Designing a minibinder against a helical patch on phytanoyl-CoA dioxygenase

The chemical problem at this site was a mixed surface. On this phytanoyl-CoA dioxygenase from Alphaproteobacteria, phenylalanines and other nonpolar side chains lie among glutamates and other polar groups, so a binder has to cover greasy surface without stranding the neighboring charges. The structures and binding effects below are presumably reasonable guesses from a prediction model, and none was measured.

Target: MAMASKLTPQQIETYRREGYCFPVDGISREHAAATRIDLEAYEGKLGAPLTAAGREERYKLHVRLPWACDIARHPAILDAVEDIIGPDILVWTSTFFIKEPETSSITMWHQDATYFGLRPHDHITAWVALSDASESSGCMEFVPEDGAARLYQHKANADPNSINGGGQTISERFDKGHTVRGRLKMGEFSLHHTLCIHSSPPNTSKDRRIGYGISYVPASVCHIGTTPQRAMLVRGEDRYGNFVHEPFPIGDDERDALELAKSRFSYNFGYAEQIEWHAQGRWDN

Starting binder, 87 residues: MREEIIAKARRMAILFEGDPSALSDEELEEIADLVENKDLEGIKRMADRLKERGLENLGDMIYYYFAYEITGDEEYEKKALDLAAPL

Predicted structure:
């Protein structure tokens, strides 16, 4: 059990029962605004917004960008994550989820676990709002887990508007029941479990909807494949040796970019291993 | 060792073509033979044949990745990383 508690007992109970918890007080509004400025400056250096840039520019940027790593290591987020998964925490991946104003971009109904090949299903995502996330701006929508979540079958979807990698969506029938809208103010975050079914609708507002999704694992989680996987130890100790540890970015872009490239290479082979795993019919552990 | 080479090549087919069968069983066995024998020129010829049938990026990846494994030359590693970057 965690010694300090960022989350209330009710918030922890909600997470364990439903598979999500929001809103949680996270970074200050001032810090979120500064991070958005850093992100948009980075896009300026790339010559394109991340929504139009190559795939490699969308994920694991905490390995390369000190300001992104600062969010992934932020005490308010890590304290909440520790309340759920314990004190030994690594970042598995991170992604900027951006919906441009008045766009048709979506995420379809999916579970994060379909992408990662991580076992057991103990990993957790903190989704940090760098802009307000409302119904009109395309906030996430969650299906309560009811305490018996499993990994459903997914397939790659041809929907060109999907912003999640591979465009995977649940391919078998499931009962959505009622859903909840994960509204967040700038600086707040949500937590969701890797098996929590979720989606997001288009951004019909006049501003960008920007979220930073950071996926954490306890040190005891491993990958189903044989490719050595990389993750960043951000709190506690790794007694298991399941991951090659990514160094923190140091602000030397040549060095930080090389570490990111190595991490993305391993991550991509891990994704291929997960595809092979599912092709053998192995969806539910 | 041989099974690992074949698995890596099949995963490259998944990553670059979306289809593990983009490499035939015969091609997978040939790649394994070439890598086990450290036949750099043979890997290059195999990659060129793949590119001739329209599998340009897969062919390049087969060459760069396994050339790096055979030689340890970091230039091959850089090329493999660059090629995988858009994925």
């Amino acid at each position: 059990m965690a010694m300090a508690s960022k989350l209330t007992p009710q918030q922890i109970e909600t997470y364990r029962r439903e598979g999500y918890c929001f809103p949680v007080d996270g970074i200050s509004r001032e810090h979120a605004a500064a991070t958005r400025i850093d992100l948009e400056a980075y896009e300026g250096k790339l010559g394109a917004p991340l929504t139009a840039a190559g795939r490699e520019e969308r994920y694991k940027l905490h390995v390369r960008l000190p300001w992104a790593c600062d969010i992934a290591r932020h005490p308010a987020i890590l304290d909440a994550v520790e309340d759920i998964i314990g004190p030994d925490i690594l970042v598995w991946t991170s992604t900027f989820f951006i919906k441009e104003p008045e766009t048709s971009s979506i995420t379809m109904w999916h579970q994060d676990a379909t992408y990662f090949g991580l076992r057991p299903h103990d990993h957790i995502t903190a989704w940090v709002a760098l802009s307000d996330a409302s119904e009109s701006s395309g906030c996430m929508e969650f299906v309560p887990e009811d305490g018996a979540a499993r990994l459903y079958q997914h397939k790659a979807n041809a929907d060109p508007n999907s912003i999640n990698g591979g465009g995977q969506t649940i391919s078998e029938r499931f009962d959505k029941g009622h859903t909840v809208r994960g509204r967040l103010k700038m600086g707040e975050f949500s937590l969701h479990h890797t098996l929590c079914i979720h989606s997001s609708p288009p951004n019909t507002s006049k501003d960008r909807r920007i979220g930073y999704g950071i996926s954490y694992v306890p040190a005891s989680v491993c990958h189903i494949g044989t490719t050595p996987q990389r993750a960043m130890l951000v709190r506690g100790e790794d007694r298991y040796g399941n991951f090659v540890h990514e160094p923190f970015p140091i602000g030397d872009d040549e060095r930080d970019a090389l570490e990111l490239a190595k991490s993305r290479f391993s991550y991509n082979f891990g994704y291929a291993e997960q595809i092979e795993w599912h092709a053998q019919g192995r969806w539910d552990n | 060792m041989r099974e690992e080479i074949i698995a890596k090549a099949r995963r490259m087919a998944i990553l670059f073509e979306g289809d593990p069968s983009a490499l035939s069983d015969e091609e997978l066995e040939e790649i394994a033979d070439l890598v086990e024998n450290k036949d750099l020129e043979g890997i290059k010829r195999m990659a060129d044949r793949l590119k001739e049938r329209g599998l340009e990026n897969l062919g390049d990846m087969i060459y760069y990745y396994f050339a790096y494994e055979i030689t340890g030359d970091e230039e091959y590693e850089k090329k493999a990383l660059d090629l995988a970057a858009p994925l």

In the starting model, R11, M12, I14 and L15 on binder helix 1 lay along the target stretch from N268 to E276. Binder M61 and Y65 on helix 4, with L81 and A84 on helix 5, gathered around target F265. Each mutant was built on the best design so far, which I call the reference.

Against the starting reference, L15->M/E77->D/L87->M likely lost on binding. Binder L15 had rested on target N268, F269 and A272, whereas E77 had no steady partner and L87, in the tail, only grazed the target. The mutant could not be docked with confidence. A more flexible methionine may have filled the space at 15 less well, though the mutations were not separated.

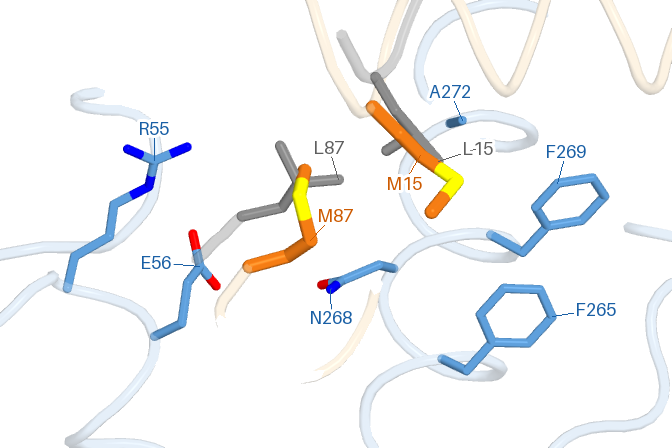
L15->M and L87->M near target R55, E56, N268 and F269, with old side chains gray, new ones orange and target residues blue, as in the other close-ups. In every panel, a dashed line is a polar contact in that particular model; a bond that most other predictions lack is treated as absent in the text.

With R10->K/A85->G, predicted affinity dropped. Binder R10 had only brushed target E276, and A85 had only brushed target E56, yet no reliable complex emerged. Such faint contacts explain little, although glycine could have loosened the end of helix 5.

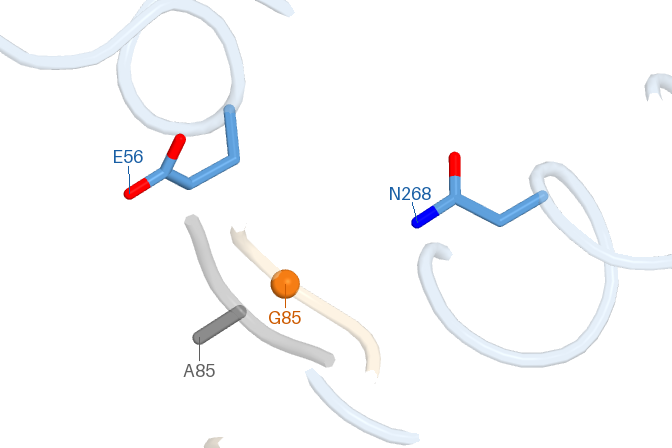
A85->G with target E56 and N268.

L15->F/A80->E/L87->V was predicted to make a poorer binder than the reference, and its placement was uncertain. Phenylalanine may have been too bulky for the leucine's spot against target N268, F269 and A272. Binder A80 and L87 had been marginal contacts, but the glutamate at 80 also brought a charge near target F265.

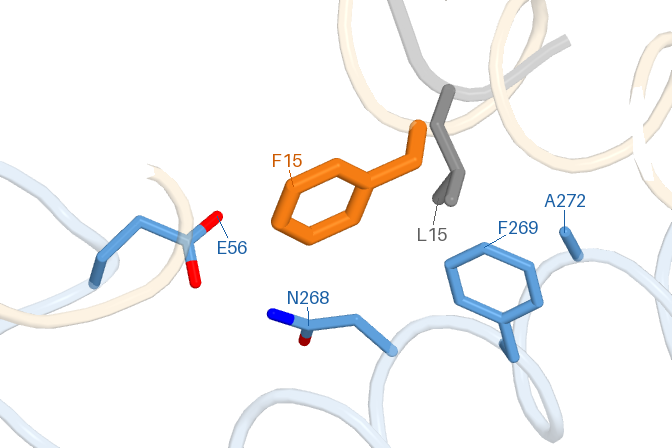
L15->F with target E56, N268, F269 and A272.

Relative to the reference, L81->W/A85->K weakened the modelled interaction. Binder L81 had leaned on target F265, while A85 sat at the fringe near target E56. With no trustworthy pose to inspect, I can only suspect that the large indole crowded the packing around F265.

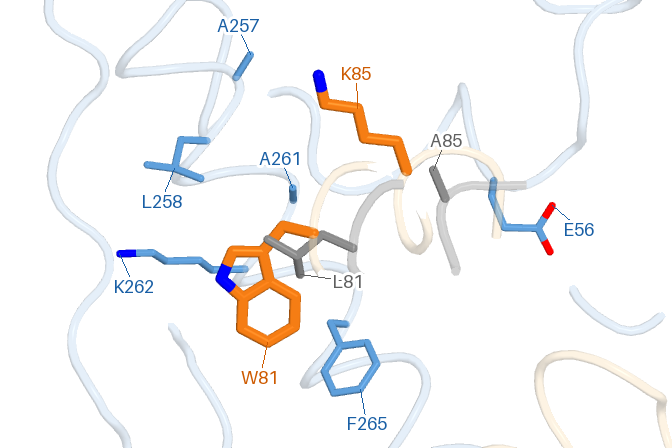
L81->W and A85->K with target E56, A261, K262 and F265.

R11->H/L15->I likely won on binding, and became the reference. Binder R11 had formed salt bridges with target E273 and E276 while lying against F269 and A272. Histidine kept those neighbors and hydrogen bonded to E276, and I15 touched the same residues as the leucine had. Elsewhere, binder R10 picked up a salt bridge to E276, and binder K8 a hydrogen bond to target T227. The shorter histidine may have let helix 1 settle so that its neighbors shared the polar work, but neither mutation was tested alone.

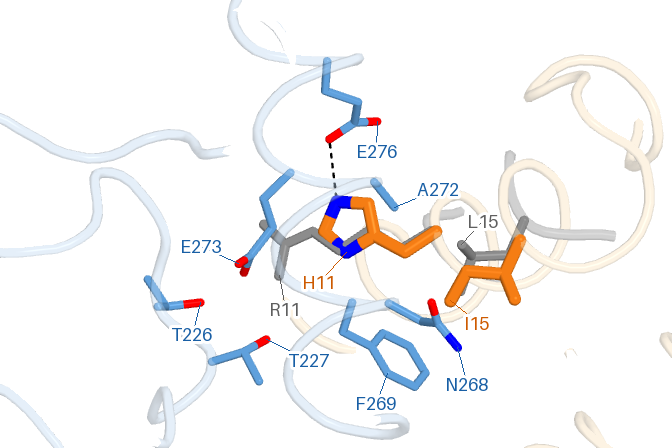
R11->H and L15->I with target T227, N268, F269, A272, E273 and E276.

As a result of R10->H/L87->P, computed affinity was lost. Binder H10 still touched and hydrogen bonded to target E276, but the salt bridge was gone, as expected for a mostly neutral side chain. At the tail, a light touch on target E56 and N268 gave way to one on E57. The lost charge pair seems the likelier cause.

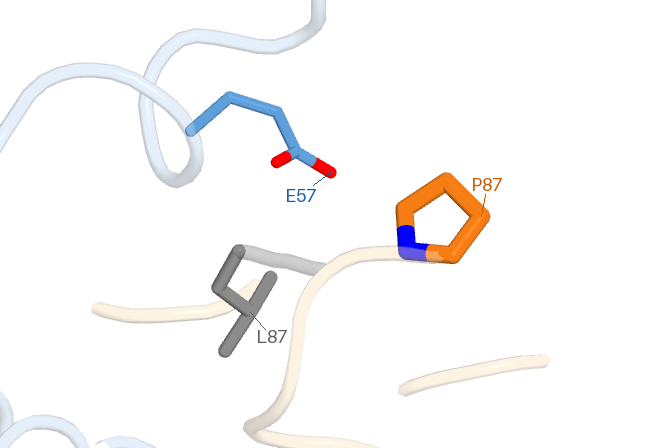
L87->P near target E57, with the old binder laid onto the new pose.

M61->D/A84->V was predicted to leave a much poorer binder. Both binder positions had been in contact with target F265, and the mutant had no dependable docking. Aspartate is costly to strip of water and offers little to a phenyl ring, which made it the chemical suspect, although this pair alone could not clear the valine.

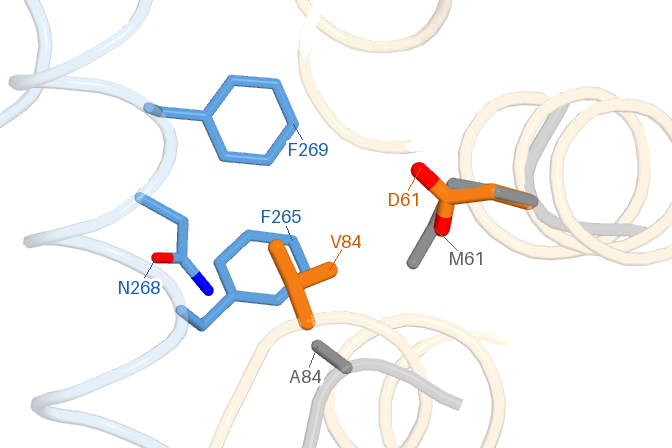
M61->D and A84->V with target F265, N268 and F269, the mutant laid onto the earlier design's pose.

H11->F/A85->H made the computed interaction much weaker than the reference's, and left the binding mode unresolved. Phenylalanine kept a ring at binder position 11 but could not offer histidine's hydrogen bond to target E276, so it may have shielded an acid without compensation. Histidine at 85 also added bulk where alanine had skimmed target E56, A261 and R264.

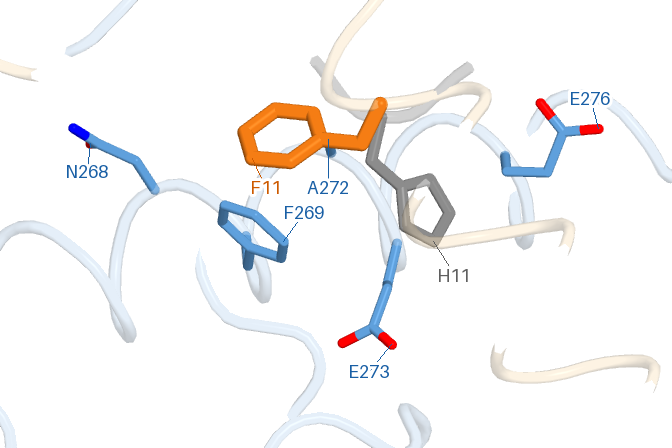
H11->F with target N268, F269, A272, E273 and E276.

Y65->Q/L81->A/L87->F likely lost heavily on binding. Binder Y65 had covered target F265, L81 had met both K262 and F265, and L87 had been peripheral. No convincing complex was found. Trading an aromatic ring for an amide while shortening the leucine plausibly removed too much nonpolar surface from around F265.

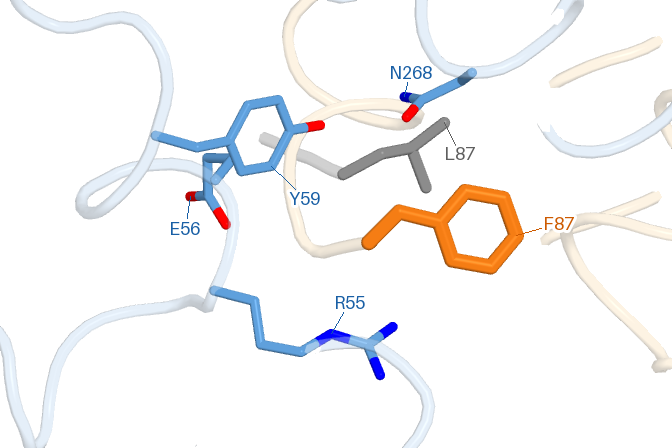
L87->F with target R55, E56, Y59 and N268.

With I14->M/L87->I, expected affinity fell sharply, and the model could not settle on a pose. Binder I14 had sat against target A272 and I275, while L87 hardly reached E56 and N268. A compact, branched side chain may suit that patch better than methionine, but the contacts do not account for so large an effect from such mild mutations.

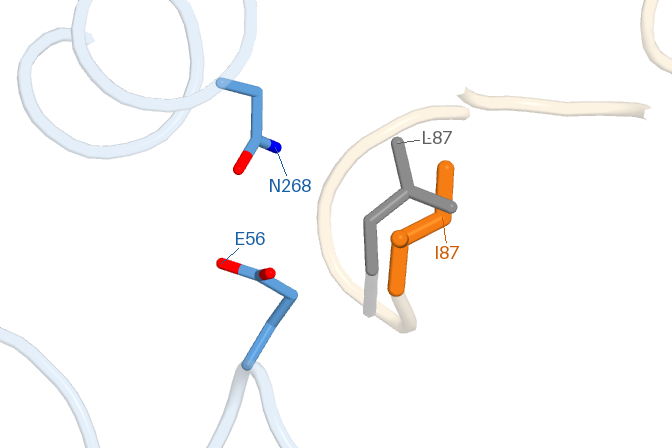
L87->I with target E56 and N268.

I15->L/A84->V was predicted to give a much better binder, and took over as the reference. The restored L15 met target N268, F269 and A272, just as isoleucine had. Binder V84 kept alanine's contact with target F265 and reached N268 as well. Binder M61 now touched target F269, and the backbone of binder L87 hydrogen bonded to target R55. Valine may have filled a small gap, and leucine generally suits a helix better than isoleucine, so either could have contributed. Since valine was accepted here, aspartate looked more responsible for the M61->D/A84->V result.

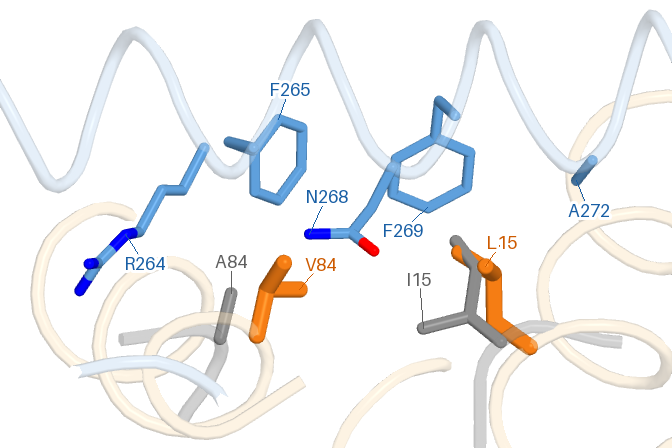
I15->L and A84->V with target R264, F265, N268, F269 and A272.

A80->S/L81->I/P86->A strengthened the modelled interaction and was carried forward as the reference. Binder I81 stayed on target A261 and F265 but let go of K262, while S80 and A86 remained as peripheral as their predecessors. The gains appeared nearby: binder V84 added contact with target F269 and a backbone hydrogen bond to N268, and binder A85 settled onto target A261. Removing proline restores a backbone NH, which may have helped the end of helix 5 seat itself, though the credit cannot be divided.

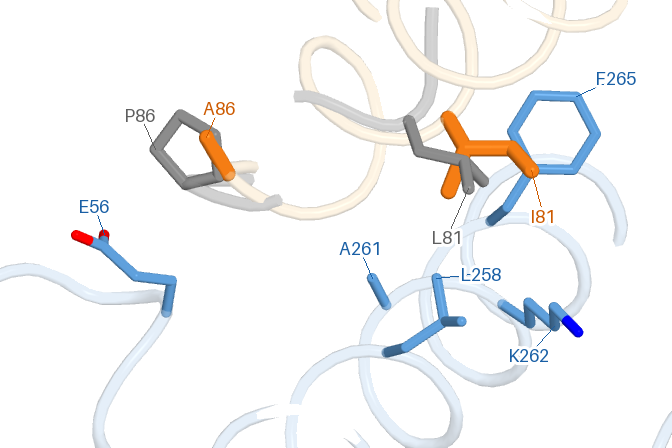
L81->I and P86->A with target E56, L258, A261, K262 and F265.

Against that reference, V84->L/A85->G likely lost on binding. Binder L84 retained all of valine's partners, including the backbone bond to target N268, and binder Y65 gained contact with target F269. However, G85 only skimmed target A261 and R264, where alanine had nestled. The missing methyl and a floppier helix are a reasonable explanation, consistent with the earlier glycine mutant, though leucine may have played a part.

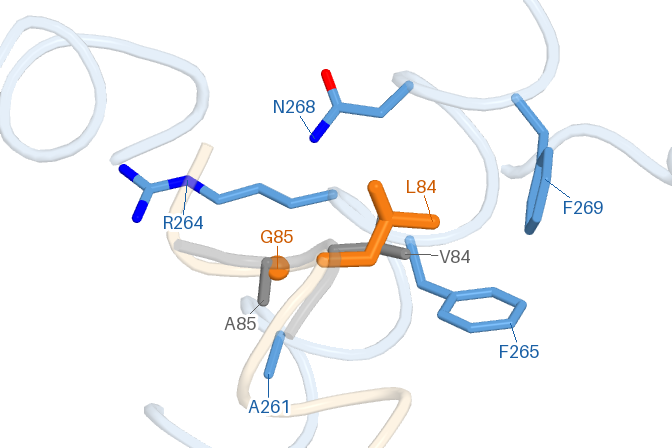
V84->L and A85->G with target A261, R264, F265, N268 and F269.

As a result of K8->E/R10->D, a great deal of predicted affinity was lost. Binder K8 had hydrogen bonded to target T227 and lain against F269, and R10 had paired with target E276. The mutant had no credible pose. Reversing both charges probably set the binder's acids against an already acidic part of the target.

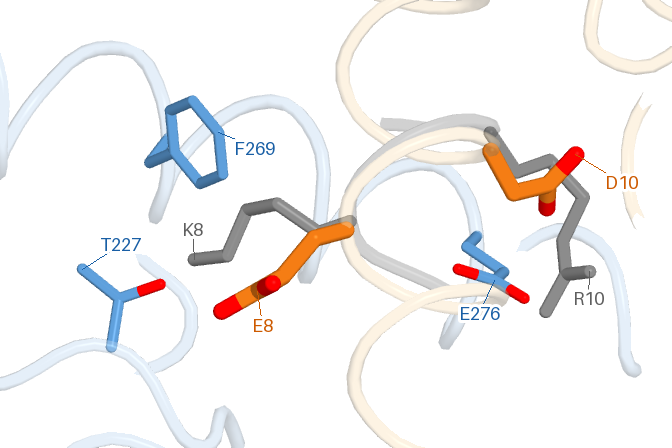
K8->E and R10->D with target T227, F269 and E276.

V84->P/L87->F was predicted to make the binder much poorer, with no well-defined complex. Binder V84 had fitted against target F265, N268 and F269, and by now the backbone of L87 was bonded to target Y59. Proline likely distorted helix 5 just where it met the target. Phenylalanine at 87 could in principle keep a backbone bond, but it was never tested alone.

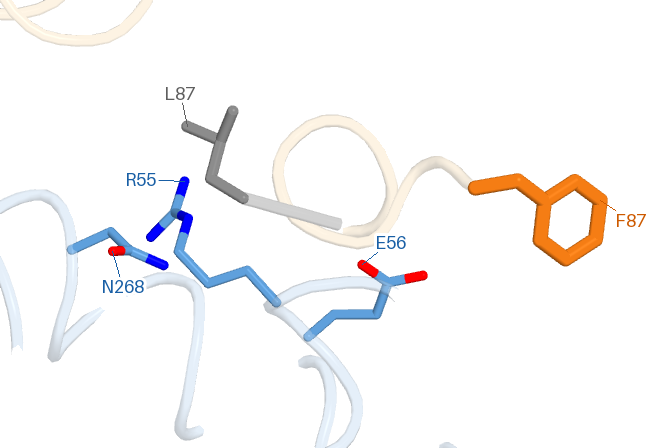
L87->F with target R55, E56 and N268, the mutant laid onto the earlier design's pose.

The best design overall carried R11->H/A80->S/L81->I/A84->V/P86->A, with position 15 back at leucine. It had a confidently modelled interface and was predicted to bind far better than the start.

Final binder: MREEIIAKARHMAILFEGDPSALSDEELEEIADLVENKDLEGIKRMADRLKERGLENLGDMIYYYFAYEITGDEEYEKKSIDLVAAL

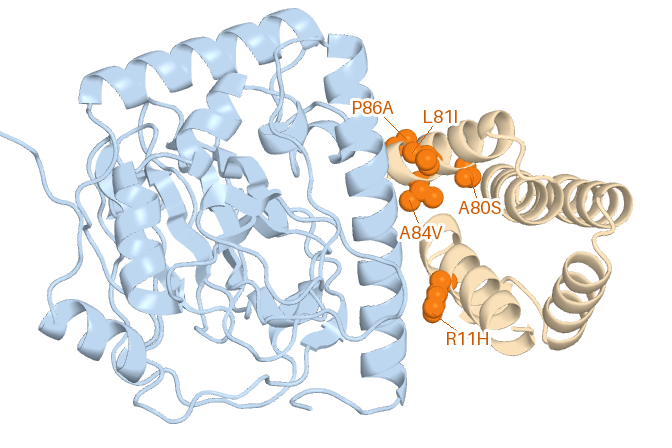
The whole final complex, with the target pale blue, the binder pale orange and side chains that differ from the start as orange spheres.

For this target, the predictions favor a close nonpolar cover over its F265 and F269, supplied by binder M12, L15, M61, Y65, I81 and V84, with I14 against target A272 and I275. Moderate aliphatic side chains fared best at binder positions 15, 81 and 84, as did a small alanine at 85 against target A261 and R264. Along the polar edge, the models prefer binder K8 toward target T227, and a positive R10 with a hydrogen-bonding H11 toward target E276. Backbone bonds from binder V84 and L87 to target N268 and Y59 completed the interface.

The predictions disfavor acids at binder positions 8, 10 and 61, large rings at 15 and 81, phenylalanine at 11, thinning the cover over target F265, and glycine or proline near the end of helix 5. Every mutant combined several mutations, so these single-position preferences remain inferences.